A nanobody against the YfcL protein

The target, YfcL from Gammaproteobacteria, possibly one domain of the full protein: MTDFWTKTETLLREMEADEEYDLFAIGYVIPQVALAHQQFDDVADPAQTVRDYVAHCMTQDNIEQADQRLIQQVLDAALQ

The starting nanobody: EVQLVESGGGLVQAGGSLRLSCVASGIELEDDIVAWYRQPPGNERDWVATILRGGTLYADSVKGRFTVSRDNAKNTLYLQMNSLEPEDTATYYCWDDEFQIWGQGTLVTVSS

Modelled complex:
């Protein structure tokens, strides 16, 4: 049985090879998923936790709105 | 109108405690990503603590000393600050990610 974290990390690697997604946005999300996994392993809704954690990180990093939209597109695709 | 209003700041001696409040109006904080930031005099705004649905996050510099919490019935975010140090001197701001808004800030001064 493949858990949420393994599935999500695998899908992000596949998306990294896909020209449809912005490389900065994918490169931003991948490490944040790994960090969220380390900090929130036993949560009830890990997909929402990833969304929340990335949003928190974007605020810390002062990510511009245009890049936030690209990051959101990656999250939407990876966390279906 | 949508607002976040911080209060509870003031002058405290090193080793002391303060509790900050951030009252929201025009929005509900429940289930939002909410956070505390601080801006030391003459410096950039630094992250302090965040409440997510999955739990809470703290900056390394405040872990074990500060506790963030939320009272949904009062629509209020709190920051309990213990064992305060002069380095904690800053204007403290609350942030709601859903609405992308900041409060006006409350000044905390920690004297040695």
């Amino acid at each position: 049985m493949t858990d949420f974290w393994t599935k999500t990390e695998t899908l992000l690697r596949e998306m990294e090879a896909d020209e449809e997604y912005d490389l900065f946005a994918i490169g931003y999300v991948i490490p944040q998923v790994a960090l969220a996994h380390q900090q929130f392993d036993d949560v009830a809704d890990p997909a929402q936790t990833v969304r929340d954690y990335v949003a928190h990180c974007m605020t810390q990093d002062n990510i511009e709105q245009a890049d936030q939209r690209l990051i959101q597109q990656v999250l939407d695709a990876a966390l279906q | 109108e949508v607002q976040l209003v911080e209060s509870g700041g003031g002058l405290v001696q090193a080793g002391g405690s303060l509790r900050l409040s951030c009252v929201a109006s025009g929005i509900e904080l429940e289930d939002d990503i909410v956070a505390w930031y601080r801006q030391p005099p003459g410096n950039e705004r630094d992250w302090v603590a965040t409440i997510l649905r999955g739990g809470t996050l703290y900056a390394d510099s405040v872990k074990g000393r500060f506790t963030v919490s939320r009272d949904n019935a009062k629509n209020t975010l709190y920051l309990q600050m213990n064992s305060l140090e002069p380095e904690d001197t800053a204007t403290y701001y609350c942030w709601d990610d859903e609405f992308q808004i900041w409060g006006q800030g409350t000044l905390v001064t920690v004297s040695s």

The site is mostly helical. It includes the target's F40, the loop residue V43, and a stretch from Q48 to Q60 that presents T49, D52, Y53, H56 and T59. The nanobody, numbered sequentially rather than by an antibody scheme, meets it with T50, L52, R53 and L57 of CDR2, I33 of CDR1, W95 and D97 of CDR3, and the framework residues Y37 and W47. All structures and effects on binding described here come from computer prediction, not from laboratory tests. Each mutant carries one swap in the binder and is compared with the parent sequence, the best design up to that point.

Binding-wise, the L52E mutant is predicted to be severely impaired. The parent's leucine rests against the target's F40, D52 and Y53, whereas the mutant cannot be placed on the target with confidence. Glutamate probably suffers from bringing a negative charge between aromatic rings and next to an aspartate.

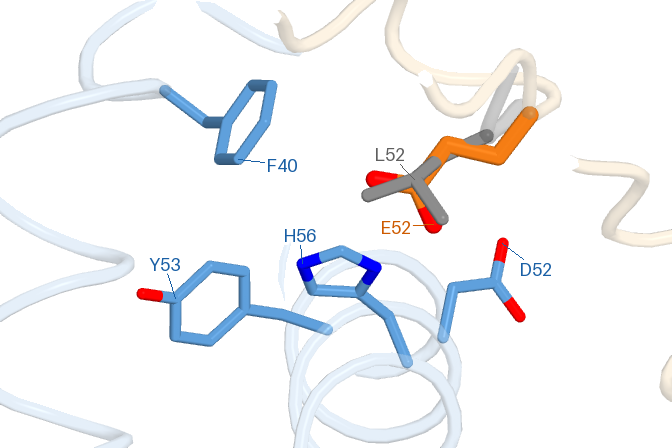
L52E laid onto the parent's pose near target F40, D52, Y53 and H56, with the old side chain gray, the new one orange and target residues blue. Each close-up shows one of several predicted models, with close polar atoms joined by dashes; the text counts only contacts that most of the models share.

Should the binder carry L57W, its predicted affinity falls steeply. L57 lies against F40, Y53 and H56 of the target, and with tryptophan no reliable complex emerges. An aromatic patch might seem to welcome another ring, but the indole may be too large for the space that leucine fills.

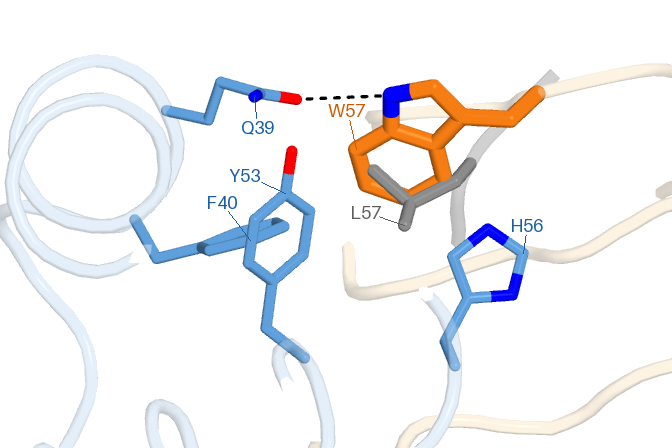
L57W with target Q39, F40, Y53 and H56.

With L52Y, the binder is expected to bind far less tightly. The leucine's contacts with target F40, D52 and Y53 give way to an uncertain pose. Tyrosine is uncharged, so the likely difficulty is the shape of its long, flat side chain.

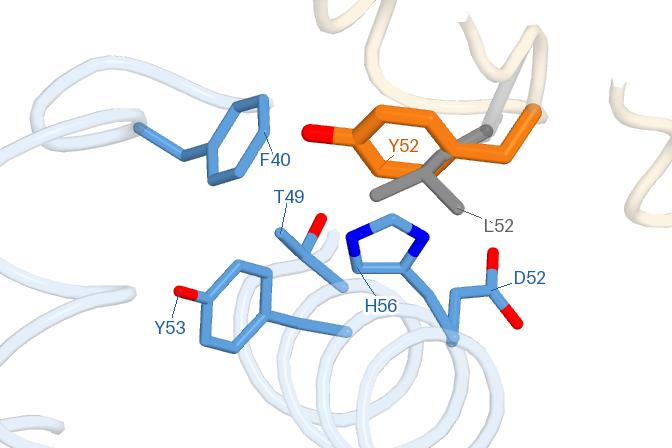
L52Y laid onto the parent's pose, with target F40, T49, D52, Y53 and H56.

In binding terms, the G54P mutant is predicted to be improved. This CDR2 glycine only grazes the target's F40, V43 and T49, while proline settles against F40 and T49. Elsewhere, binder Y37 gains a hydrogen bond to the backbone of target Q60, and binder R53 forms a salt bridge with target D52. Proline adds a compact nonpolar surface and restricts the backbone, and either could help. This mutant becomes the parent sequence.

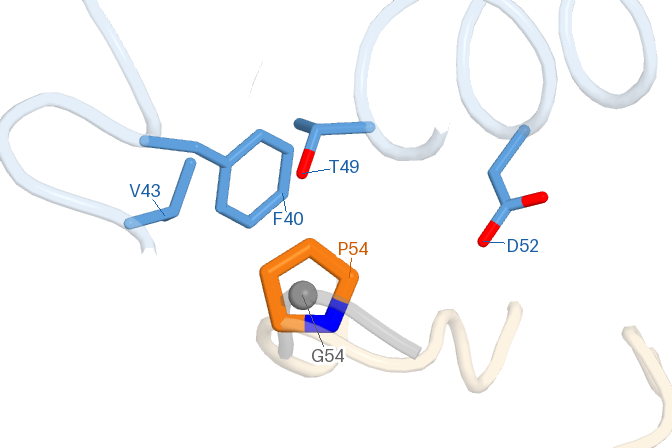
G54P with target F40, V43, T49 and D52.

If the binder carries G55F, its computed affinity drops sharply. G55, the next residue in CDR2, only brushes the target's F40, and the phenylalanine mutant has no dependable pose. The ring may lack room, or the turn may need a backbone conformation that glycine adopts most easily.

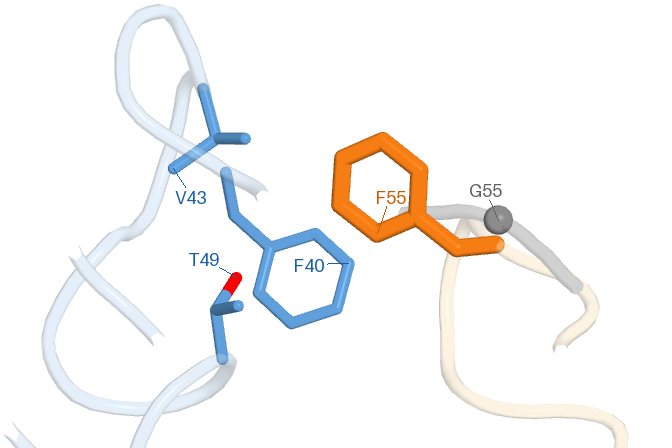
G55F with target F40, V43 and T49.

With P54L, the binder is expected to hold the target much more weakly. Leucine leaves proline's partners, target F40 and T49, and touches target D45 instead, while binder L52 loses its contact with target Y53. The longer side chain apparently does not fit where proline sits and disturbs the neighboring packing.

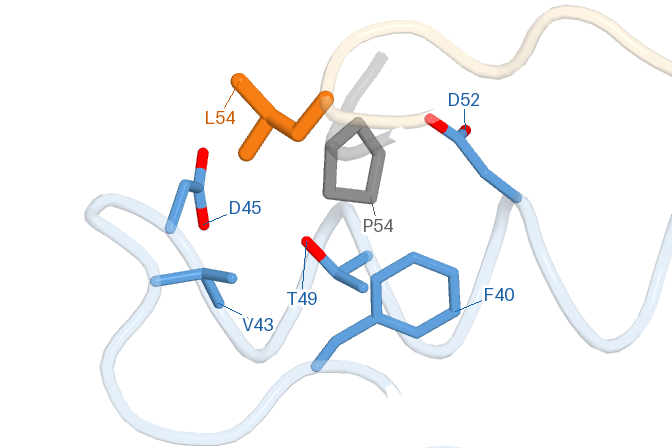
P54L with target F40, V43, D45, T49 and D52.

For binding, the Q100Y mutant is predicted to be greatly impaired. Q100, in CDR3, has no lasting contact with the target, yet tyrosine here leaves the whole pose uncertain. The contacts do not explain this result.

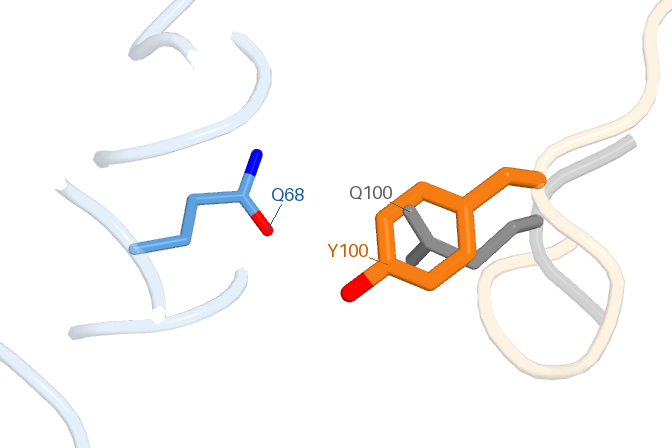
Q100Y with target Q68.

Should the binder carry L52Y, now alongside P54, its modelled affinity falls a long way. Once more a leucine seated against target F40, D52 and Y53 is exchanged for a tyrosine with no reliable placement. The proline evidently does not make this position more tolerant of a ring.

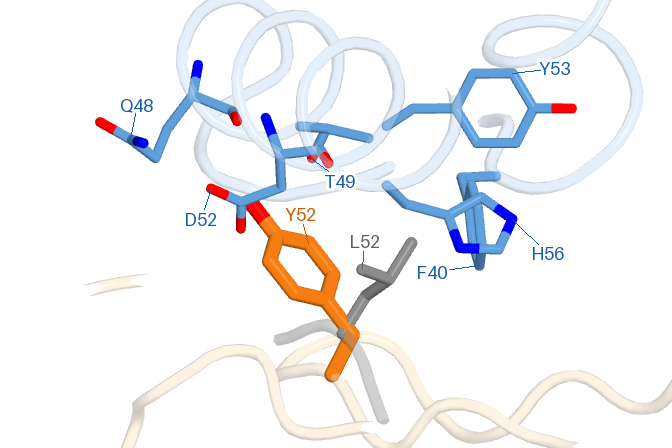
L52Y laid onto the parent's pose, with target F40, Q48, T49, D52, Y53 and H56.

With R53S, the binder is expected to bind much less tightly. The parent's arginine lies along the target's Q48 and pairs with its D52, and the serine mutant yields no trustworthy complex. Serine has neither the reach nor the positive charge to reproduce those interactions.

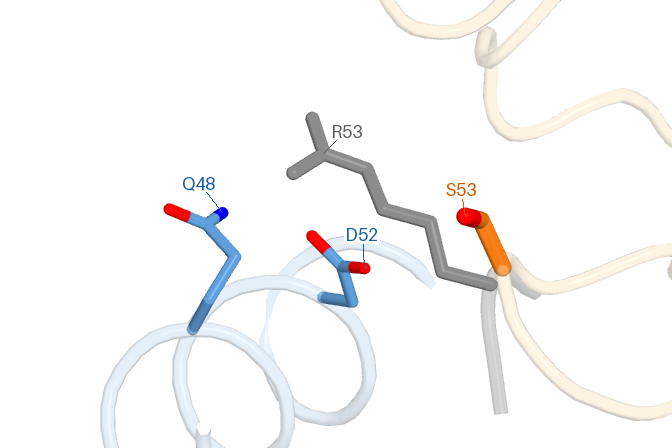
R53S laid onto the parent's pose, with target Q48 and D52.

Binding-wise, the R53I mutant is predicted to be badly impaired. Isoleucine offers more nonpolar surface than serine, but it too gives up the salt bridge to target D52, and the pose is again uncertain. Together these swaps suggest that the position needs arginine's length, its charge, or both.

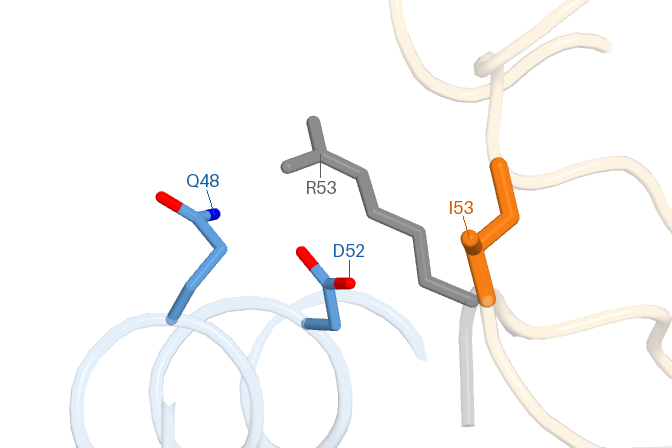
R53I laid onto the parent's pose, with target Q48 and D52.

If the binder carries L52S, its predicted affinity declines sharply. No convincing pose replaces the one in which leucine meets target F40, D52 and Y53. Serine cannot be too bulky, so it more likely leaves a gap and puts a hydroxyl where the rings favor hydrocarbon.

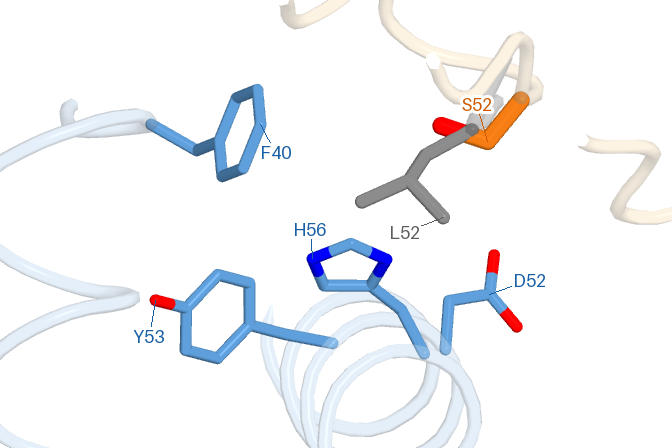
L52S laid onto the parent's pose, with target F40, D52, Y53 and H56.

With L52T, the binder is expected to attach far more weakly. Threonine has a methyl group that serine lacks, yet this mutant cannot be reliably positioned either. It is presumably still too short and polar to cover the target's F40 and Y53 as leucine does.

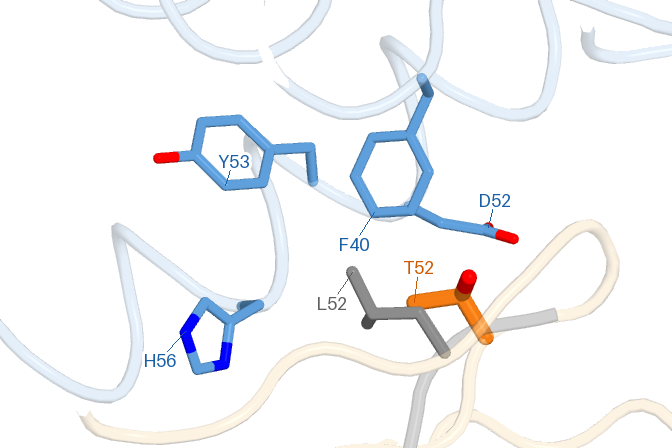
L52T with target F40, D52, Y53 and H56.

In binding terms, the D97E mutant is predicted to be impaired. This CDR3 aspartate, hydrogen-bonded to target T59 in the starting design, only skims target A55 and T59 in the current parent. Glutamate keeps the charge and reaches far enough to rest on A55. The firmer contact brings no benefit, perhaps because a longer side chain sits poorly against this part of the helix.

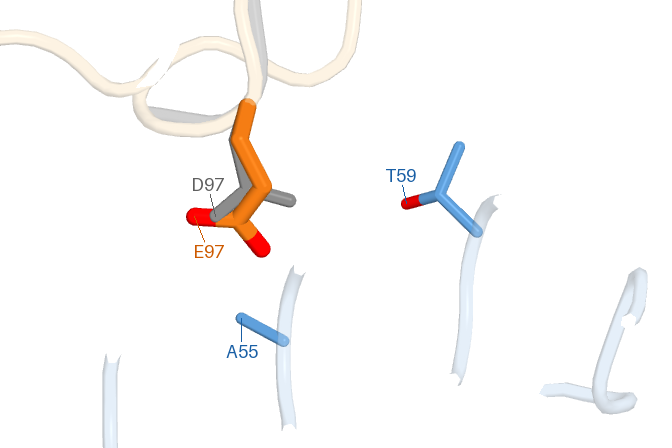
D97E with target A55 and T59.

Should the binder carry T50N, its computed affinity falls steeply. T50 both touches the target's H56 and hydrogen-bonds to it, while the asparagine mutant finds no secure pose. Asparagine can also form hydrogen bonds, but it holds its polar atoms farther out and lacks the methyl group, so it probably matches the histidine less well.

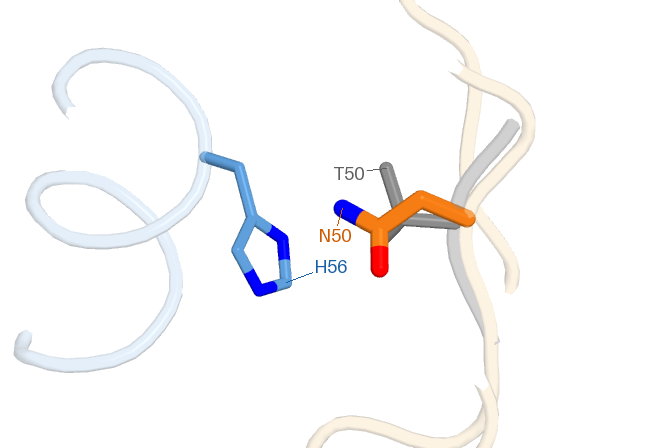
T50N laid onto the parent's pose, with target H56.

With D97L, the binder is expected to bind less tightly. Leucine, like glutamate, leans on target A55, which the aspartate hardly reaches. Binder Y37 loses its contact with target T59 and trades its hydrogen bond to the Q60 backbone for one to that residue's side chain. Since a charged and a nonpolar replacement both do worse, added size is a more plausible common cause than charge.

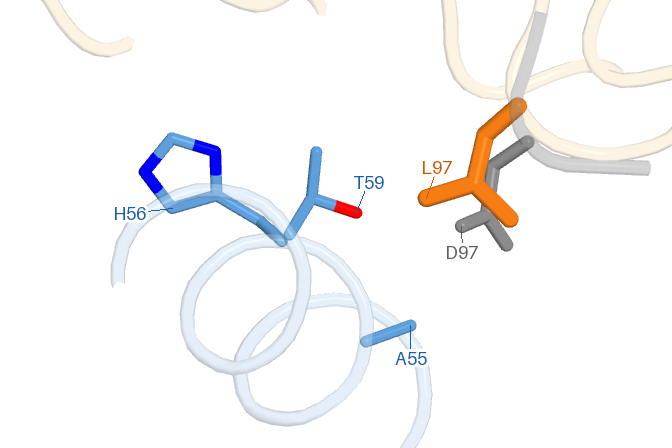
D97L with target A55, H56 and T59.

For binding, the L52I mutant is predicted to be severely impaired. Isoleucine keeps leucine's contacts with target F40 and D52 but misses Y53. Farther away, binder Y37 loses both its contact with target T59 and its hydrogen bond to the Q60 backbone. The two residues are isomers, so the site appears to discriminate by shape: branching next to the backbone seems to alter how the binder seats.

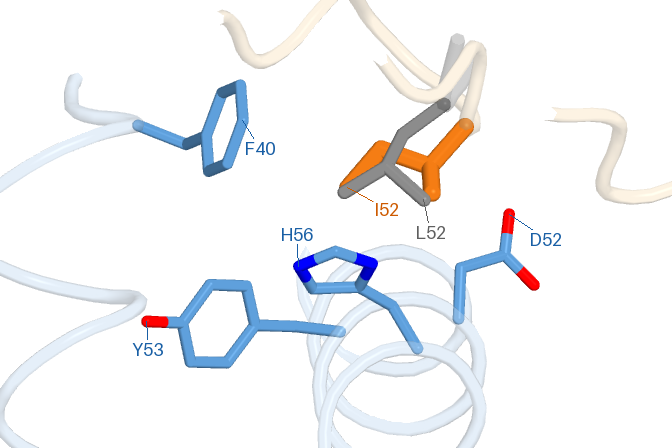
L52I with target F40, D52, Y53 and H56.

If the binder carries P54W, its modelled affinity falls. Tryptophan leaves the target's F40 and T49 and spreads over its V43, A44, D45 and Q48, while binder Y37 loses its hold on target T59 and the Q60 backbone. As with leucine, a large side chain seems to be displaced toward D45, and the new surface does not repay what is lost. The contacts leave it unclear why the penalty is milder than leucine's.

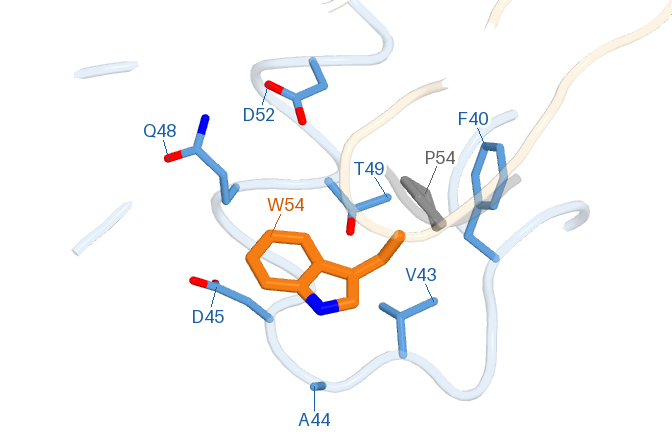
P54W with target F40, V43, A44, D45, Q48, T49 and D52.

With I33V, the binder is expected to bind more tightly. Valine preserves this CDR1 position's contact with target D52 while being one carbon smaller, and binder P54 now touches target V43. The trimming may let the binder settle a little differently against the helix, although the contacts offer only a hint of this. The swap joins P54 in the parent sequence.

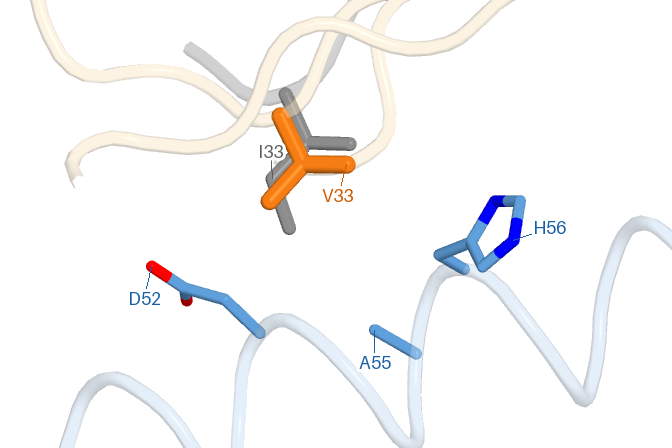
I33V with target D52, A55 and H56.

Binding-wise, the P54A mutant is predicted to be improved. In the V33 parent, proline lies against the target's F40 and V43, whereas alanine lies against F40 and T49. Proline's ring is therefore dispensable. A methyl group seems enough to supply the contact that glycine lacks, without the bulk of leucine or tryptophan. The alanine is kept.

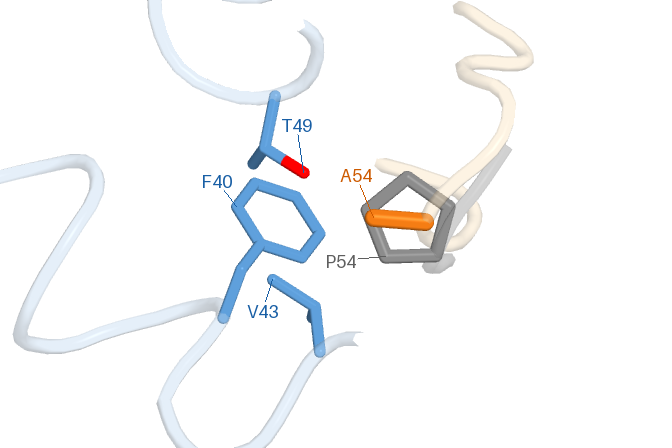
P54A with target F40, V43 and T49.

The best design overall differs from the start by I33V and G54A. It has a confidently modelled interface and is predicted to bind far better than the starting nanobody.

Its sequence: EVQLVESGGGLVQAGGSLRLSCVASGIELEDDVVAWYRQPPGNERDWVATILRAGTLYADSVKGRFTVSRDNAKNTLYLQMNSLEPEDTATYYCWDDEFQIWGQGTLVTVSS

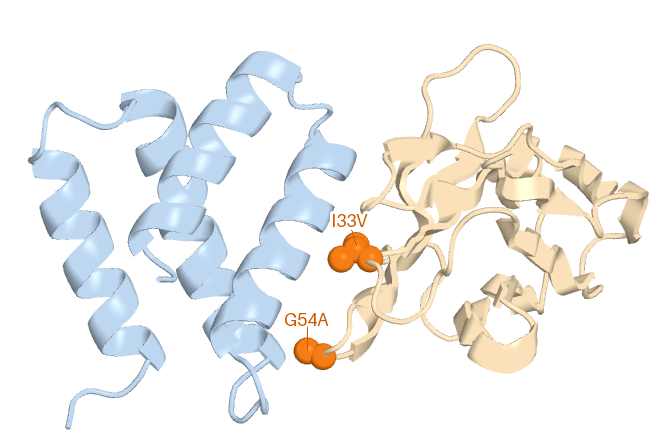
The whole final complex, with the target pale blue, the binder pale orange and the side chains that differ from the start as orange spheres.

Against this target, the predictions favor close fit over added bulk, above all in CDR2. The target's F40 and Y53 are best met by leucines at binder positions 52 and 57, and at 52 even isoleucine is a poor substitute. Threonine at 50 supplies a hydrogen bond to target H56. Arginine is preferred at 53, beside target Q48 and D52, although its salt bridge is absent from the final model. Position 54 favors a small nonpolar residue against target F40 and T49, with alanine the best of those tried, and position 33 favors valine over isoleucine against target D52. The binder's Y37, W47, W95 and W102 complete the interface around target H56, T59 and Q60, though no swap tests them.

The predictions disfavor charged, small polar or aromatic replacements at binder position 52, serine or isoleucine at 53, asparagine at 50, large side chains at 54, 55 and 57, longer ones at 97, and tyrosine at 100. They also argue for judging a swap across the whole interface, since a new local contact can coincide with the loss of Y37's hydrogen bond to the target's Q60 backbone.